# Designing a minibinder for an Arc-like DNA binding domain-containing protein

The binder covers a mixed surface on its target, an Arc-like DNA binding domain-containing protein from Pseudomonadota. The surface includes strand residues, an acidic loop, a hydrophobic patch on a helix and the C-terminal tail. The structures and binding effects described here are all computed, with none measured.

Target sequence: MVDNKTGRAVTQDDWKRTQIRMPQDQYESLMNYAEQNNLSLNTAMIELMELGLKSKFEGKSGRSIYFNDLNCIEDYENEPLMERQIKCEKLISEFFYENPQYELINIETLNNGEKIRYWYSIPRSESFRD

Starting binder, 94 residues: HEARAAMQHLLDLVREVHAAGRLSNRAQLKIVKAYHKVNALMRRAFEKGGTPKGKADFKEAMEILMALHNAGDDLEALLKQAEKLQRVIEKALS

The predicted pose of the binder on its target:
């Protein structure tokens, strides 16, 4: 059976062709990866590009998830709790608006509304994880 | 060095909050941004080195940064971990 990556006459069906130029050291790293994993260069490139695309759209590979809590009691002692919660939510929204590299995932209220927990993702380059 | 400057900024924020005896919501968000920035700069500085010592120093710093994150509004813990982090960073950069 003709190999899809080297056999041009049999498999033109769903695969697109393109040209990629890359620095020599990057090419050598790609070659080493392909060799270590017993892959053709083309297959190694496809595999790594799929991982990269997946990590960009899936938080596990390219982003890490954290949470923190804001205290709705301390900053606005003279206001009803609901208004203090709204102000805490506004601060959270402003923070993520000003820092678009972070992504707000969810907000939950704790301790009868005395705390607001916010869950967020950050790029792996800023993460505490290896 | 950028990592040293970012570490000093984080420490200044934490010391200010500790001296005030309270952690306002705005100050907490500034501290959160500051310790993520320290981590990003440390990661860049030590991962590029690629040595076992550089990786070990970075791993120690990451453990302290996670402890800072987990300290929440515990002002004594924030200060203790921020001062510890500064010592680790100074050791790693010397």
């Amino acid at each position: 059976m003709v190999d899809n990556k080297t056999g041009r006459a049999v498999t033109q069906d769903d695969w697109k062709r393109t040209q990629i130029r890359m620095p020599q050291d990057q090419y050598e790293s790609l070659m080493n990866y392909a060799e270590q994993n017993n892959l053709s260069l083309n297959t190694a490139m496809i595999e790594l590009m799929e991982l990269g695309l997946k990590s960009k759209f899936e938080g596990k590979s390219g982003r890490s998830i954290y949470f923190n809590d804001l205290n709705c009691i301390e900053d606005y002692e003279n206001e009803p709790l609901m208004e203090r919660q709204i102000k805490c939510e506004k601060l959270i929204s402003e923070f993520f608006y000003e820092n678009p590299q972070y992504e707000l995932i969810n907000i939950e209220t704790l301790n009868n509304g005395e705390k607001i927990r916010y869950w967020y993702s950050i790029p792996r380059s800023e993460s505490f994880r290896d | 060095h950028e990592a040293r400057a970012a570490m000093q900024h984080l420490l200044d924020l934490v010391r200010e909050v500790h001296a005030a005896g309270r952690l306002s919501n705005r100050a907490q968000l500034k501290i959160v941004k500051a310790y993520h920035k320290v981590n990003a700069l440390m990661r860049r500085a030590f991962e590029k080195g690629g040595t076992p010592k550089g990786k070990a120093d970075f791993k120690e710093a990451m453990e302290i940064l996670m402890a800072l994150h987990n300290a929440g509004d515990d002002l004594e813990a924030l200060l203790k971990q921020a001062e510890k982090l500064q010592r680790v960073i100074e050791k790693a950069l010397s």

The binder makes contact through helix 2, the loop before it, and helix 3. Each candidate modifies the current lead, the best design so far. Target residues are labelled as such, and all others belong to the binder.

## Along helix 2 and the preceding loop

Problem: How does R26I/Y35K affect the thermodynamic favourability of binding?

Solution: It is predicted to be about the same. In helix 2, I26 gives up a salt bridge to target E94, while K35 loses a hydrogen bond to target N68 but still rests against target F128. New contacts from Q28 and H36 may compensate.

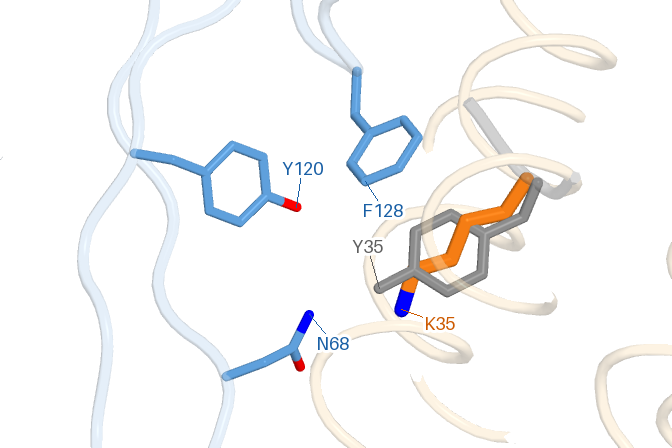
Y35K near target N68, Y120 and F128, with the old side chain gray, the new one orange and target residues blue. Each close-up shows one of several predicted models, with close polar atoms joined by dashes; the discussion ignores those that don't recur across predictions.

Problem: Is L23Q/Y35I predicted to strengthen or weaken binding?

Solution: It is predicted to weaken it. Loop position 23 only grazes the target either way. Like K35, I35 keeps target F128 and loses the bond to target N68, so that loss alone is an unconvincing explanation. L29 also loses its packing against target F95, but neither replacement can be singled out.

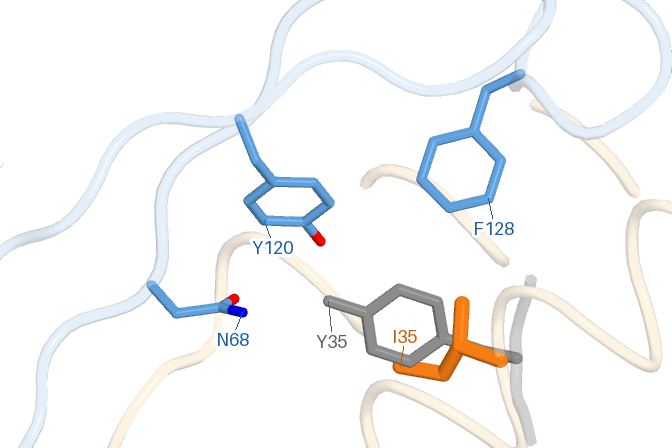
Y35I beside target N68, Y120 and F128.

Problem: Imagine the current lead with N25K/K33M. How would its affinity compare?

Solution: Predicted affinity is lower. In helix 2, K25 trades hydrogen bonds with target D75 and the target N71 backbone for packing. M33 still lies against target F95 and N99 but loses the hydrogen bond to the latter. Either polar loss could matter.

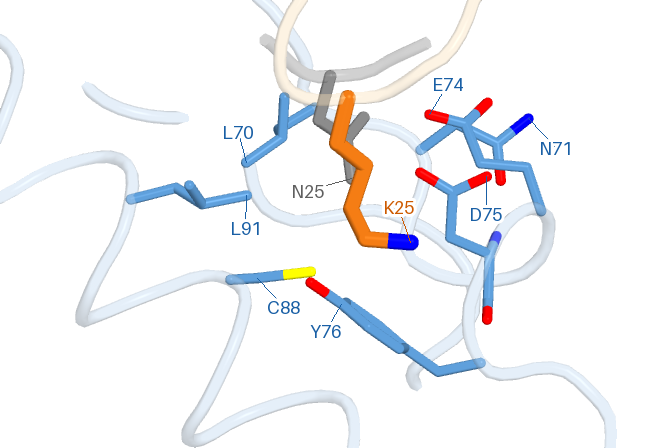
N25K among target L70, N71, D75, C88 and L91.

Problem: Should L23H be considered a downgrade?

Solution: No, it is predicted to be a lateral move. Both side chains merely brush target E74, so their chemistry probably matters little here.

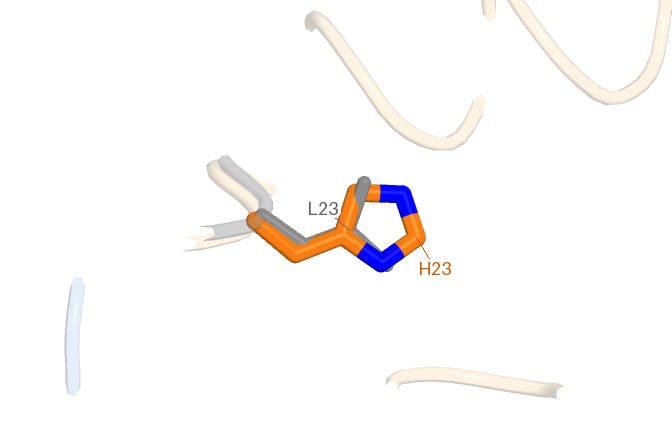
L23H, with no target residue close enough to draw.

Problem: How does A40N affect the favourability of binding?

Solution: The prediction hardly changes, although the binder shifts position. Alanine in helix 2 sits against target E126, whereas the larger asparagine only skims target I122 and P123. Y35 and H36 leave target F128, perhaps offset by new contacts with target Y66.

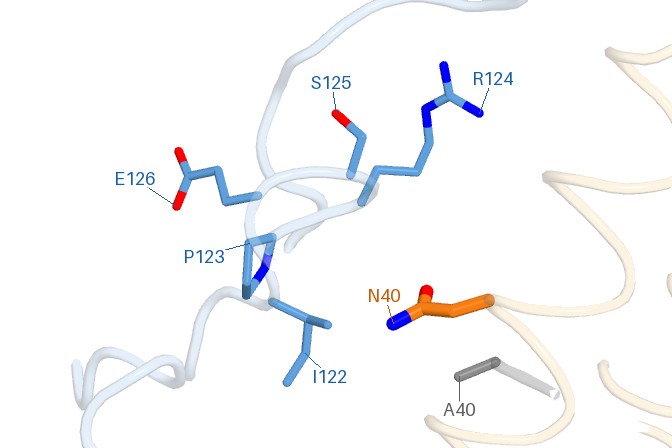
A40N beside target I122 through E126.

## The hydrophobic patch and its rim

Problem: Is L29S/L65F predicted to strengthen or weaken binding?

Solution: It is predicted to weaken it greatly, and no reliable bound arrangement emerges. In the current lead, L29 in helix 2 nestles against target L91, F95 and Y118, while L65 in helix 3 meets target F128. Small, polar serine may leave the patch unfilled, or phenylalanine may crowd the tail.

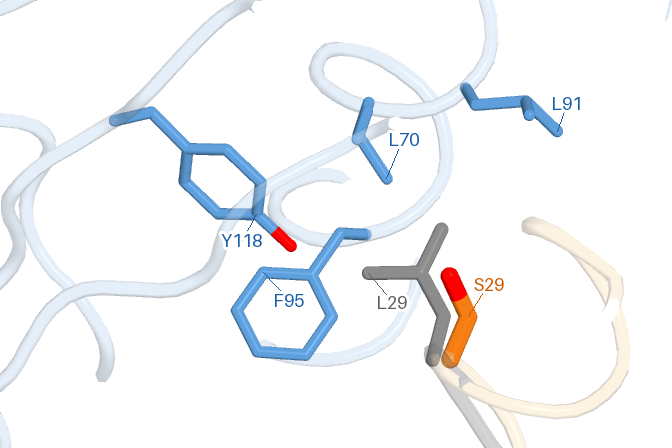
L29S at target L70, L91, F95 and Y118.

Problem: Imagine a version differing only by R26Y. How would its affinity compare?

Solution: Predicted affinity is comparable. Tyrosine loses the salt bridge to target E94 and most contact with target L91, suggesting that neither contributes much.

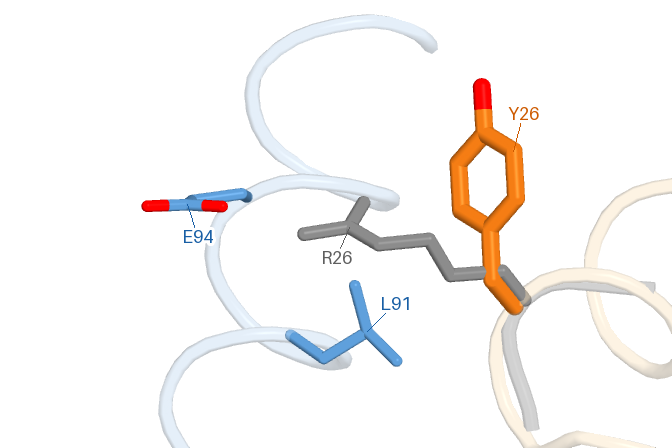
R26Y near target L91 and E94.

Problem: Should K33N be considered a downgrade?

Solution: Yes, it is a predicted downgrade. Asparagine keeps contact with target F95 and hydrogen-bonds to target E98 and N99, but no longer packs against the last of these. Y35, H36 and A40 also lose contacts. Lysine's long chain with its polar tip may fit this rim better.

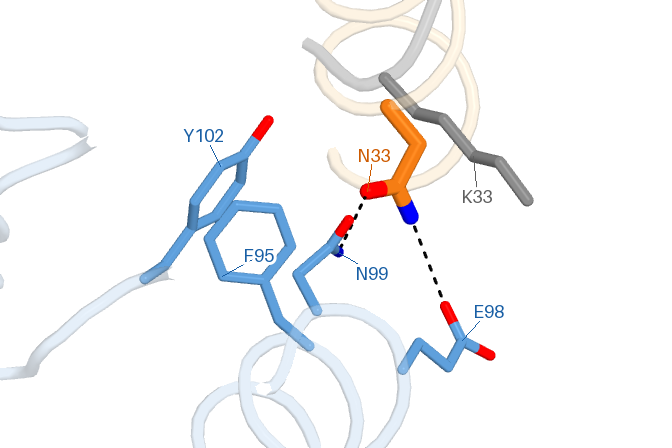
K33N beside target F95, E98, N99 and Y102.

Problem: How does V32G affect the favourability of binding?

Solution: It goes down in the prediction. Valine in helix 2 lightly touches target N68, F95, Y118 and Y120, while glycine makes no lasting contact. Even loose filling of this space may help, and glycine may also destabilize the helix.

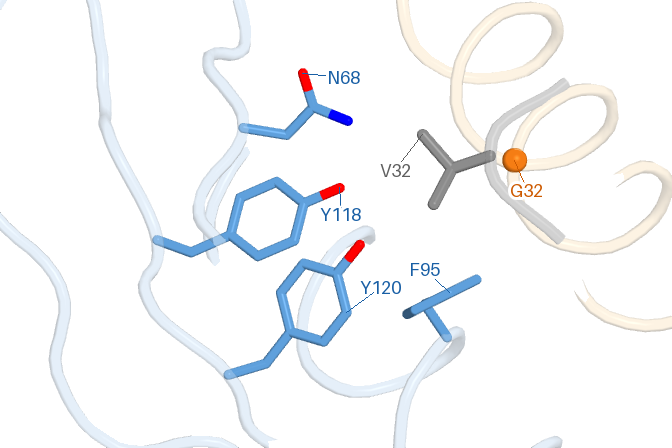
V32G facing target N68, F95, Y118 and Y120.

## The target's tail and acidic loop

Problem: Is N39G predicted to strengthen or weaken binding?

Solution: It is predicted to strengthen it, and this candidate becomes the current lead. Asparagine in helix 2 hydrogen-bonds to the backbone of target E126 and S127 and packs against target F128. Glycine hardly reaches the tail, while H36 gains contact with target Y66. Removing the side chain may relieve crowding or the cost of burying an amide.

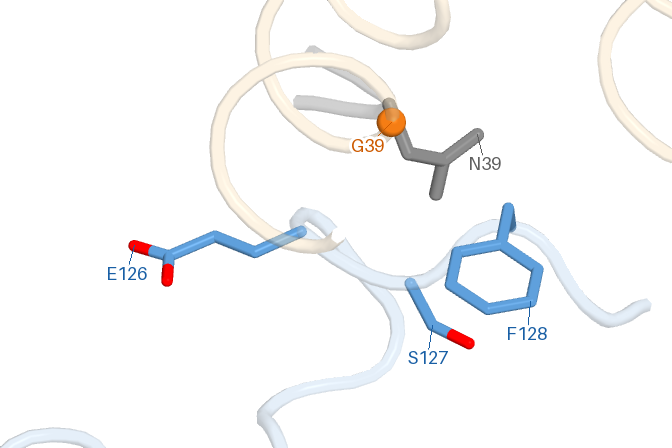
N39G beside target E126, S127 and F128.

Problem: Imagine the current lead with R26K. How would its affinity compare?

Solution: Predicted affinity is roughly unchanged. Lysine stays against target L91 without bridging to target E94, again suggesting that the bridge is dispensable.

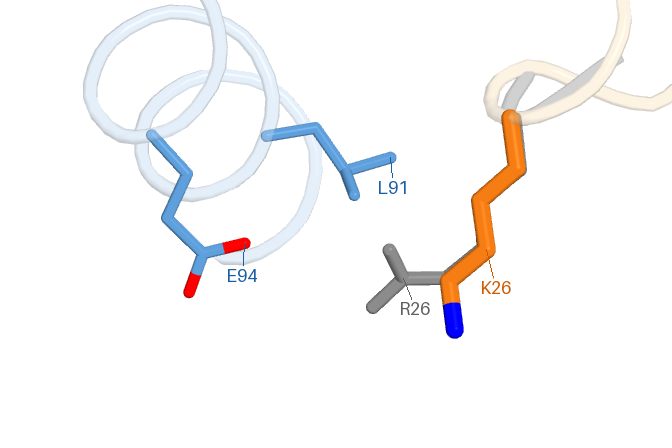
R26K near target L91 and E94.

Problem: Should N25Y be considered a downgrade?

Solution: Yes, binding is predicted to weaken. Tyrosine hydrogen-bonds to the backbone of target N71, C72 and I73 and packs widely, reaching target C88 and L91. However, L29 loses contact with target L70. The ring may be too bulky for a site that suits compact asparagine.

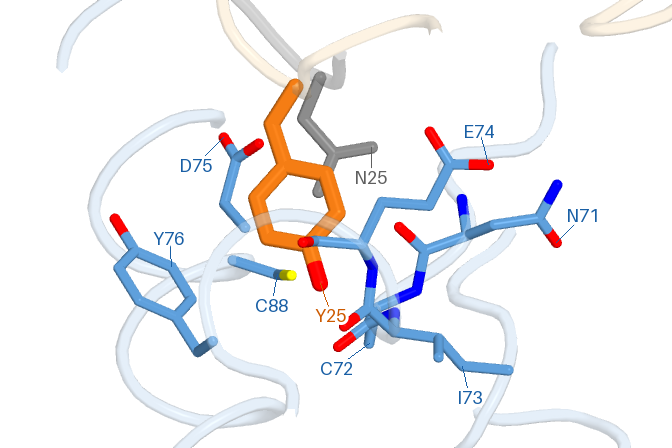
N25Y among target N71 through Y76 and C88.

Problem: How does R26K/V32S affect the favourability of binding?

Solution: It is predicted to go down. K26 again keeps only target L91, and S32 loses valine's light contact with target F95 and Y118. Since R26K alone is neutral, V32S is the likely cause. As with glycine, less hydrophobic bulk seems unhelpful here.

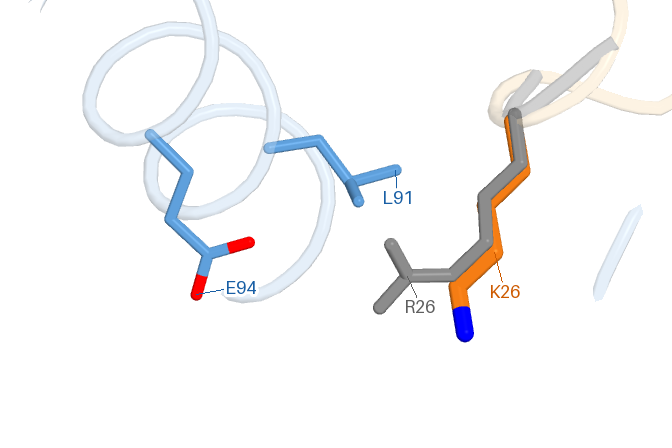
R26K, one of the two replacements, near target L91 and E94.

## Helix 3 and its neighbours

Problem: Is I64T predicted to strengthen or weaken binding?

Solution: It is predicted to strengthen it, so I64T joins N39G in the current lead. Neither side chain at this helix 3 position steadily touches the target, and R43 loses a hydrogen bond to the target R129 backbone. The contacts do not explain the gain.

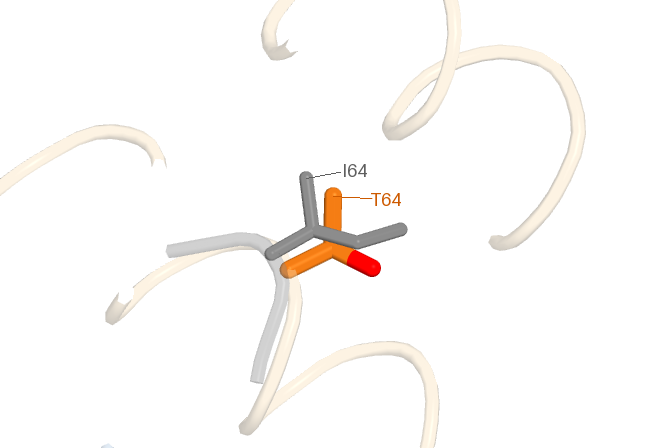
I64T, with no target residue close enough to draw.

Problem: Imagine a version differing only by R43K. How would its affinity compare?

Solution: Predicted affinity is similar. Both side chains reach from helix 2 to pack against target S125 and hydrogen-bond to the target S127 backbone, and lysine adds a bond to the target R124 backbone. Either long, positive donor seems to suit the tail's carbonyls.

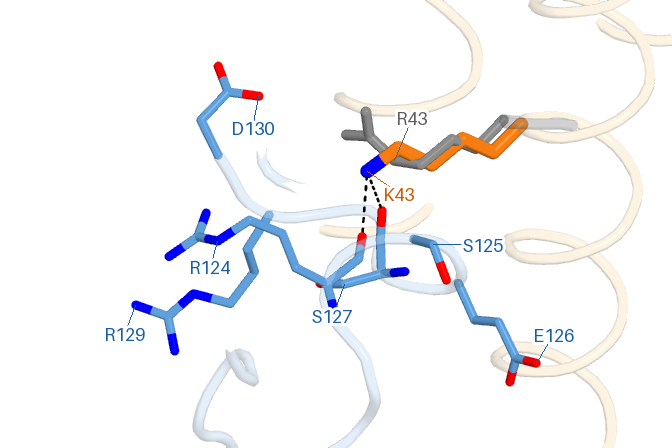
R43K beside target R124, S125 and S127.

Problem: Should L68K/H69L be considered a downgrade?

Solution: No, it is a predicted upgrade, and both replacements enter the current lead. Position 68 in helix 3 has no stable target contact either way. H69 packs against target Y66 and F128 and bonds to the target F67 backbone, whereas L69 just brushes target N68. Q28 and V32 gain contacts with target N68, so the interface may settle differently, but neither replacement can be credited alone.

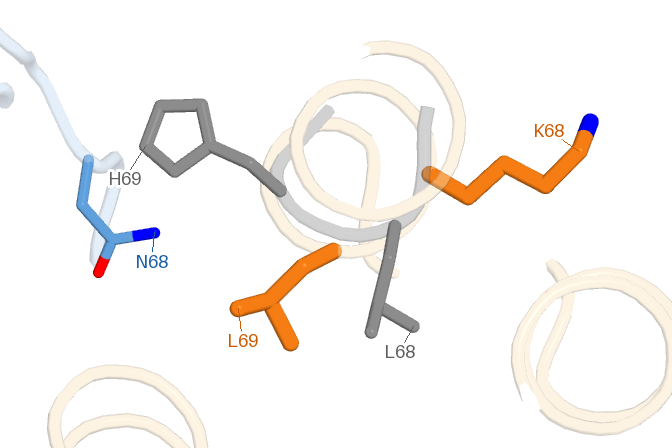
H69L and L68K near target N68, with the old binder laid onto the new pose.

## The start of helix 2

Problem: How does Q28Y affect the favourability of binding?

Solution: The predicted favourability goes down. Both side chains pack against target N68 and L70 and bond to the target D69 backbone, but tyrosine loses the hydrogen bond to target N68. Glutamine's flexible amide probably matches this polar strand better.

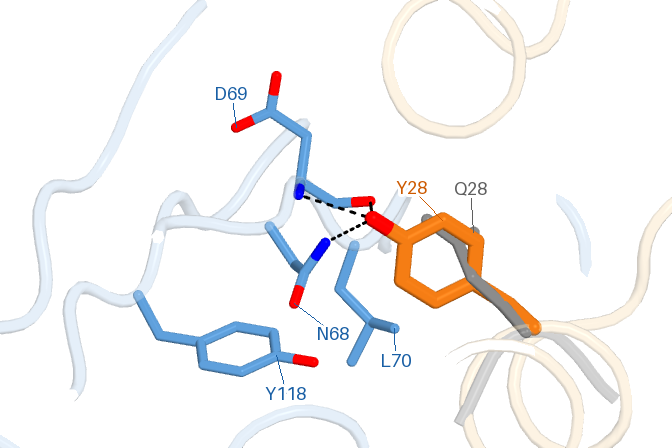
Q28Y beside target N68, D69, L70 and Y118.

Problem: Is R26L predicted to strengthen or weaken binding?

Solution: Neither, as predicted binding stays about the same. Leucine loses target L91 and E94 and only grazes target D75, consistent with a tolerant position.

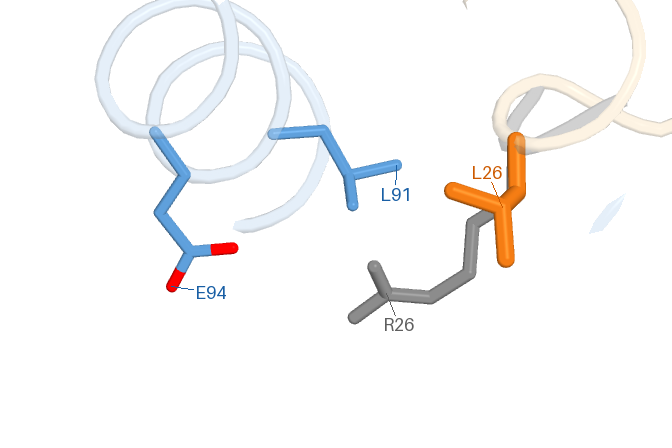
R26L near target L91 and E94.

## What the target wants

The best design carries N39G/I64T/L68K/H69L. It is predicted to bind far better than the starting binder, with a confidently modelled interface.

Final sequence: HEARAAMQHLLDLVREVHAAGRLSNRAQLKIVKAYHKVGALMRRAFEKGGTPKGKADFKEAMETLMAKLNAGDDLEALLKQAEKLQRVIEKALS

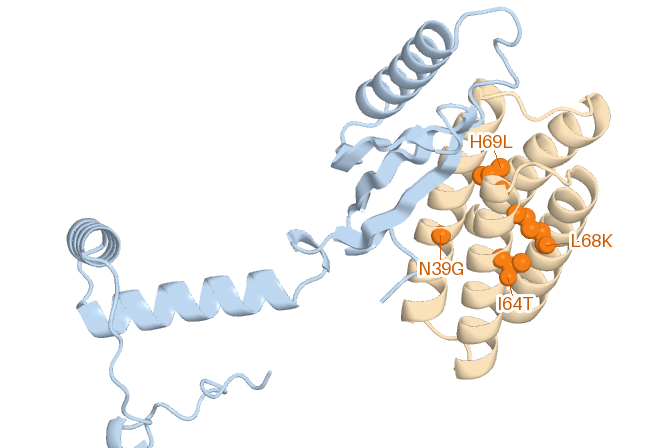
The final complex, with the target pale blue, the binder pale orange and the changed side chains as orange spheres.

The predictions favor a hydrophobic centre, with L29 against target L70, L91, F95 and Y118, and V32 alongside. Around it they favor well-fitted polar side chains: compact N25 at target N71 and D75, Q28 at target N68 and D69, and long K33 at target F95 and N99. At the tail, they favor glycine over asparagine at 39 and accept arginine or lysine at 43. They also favor T64 and the K68/L69 pair, for less clear reasons.

Other modelled contacts are never tested directly. H36 sits among target Y66, Y102, Y120 and I122, R22 pairs with target D75, and N70 bonds to target N68 and D69. Helix 3 surrounds target F128 and forms salt bridges with target R129 and D130.

Position 26 tolerates varied side chains. The predictions argue against tyrosine at 25 or 28, glycine or serine at 32, asparagine at 33, and especially the L29S/L65F combination. Additional contacts alone do not ensure better predicted binding.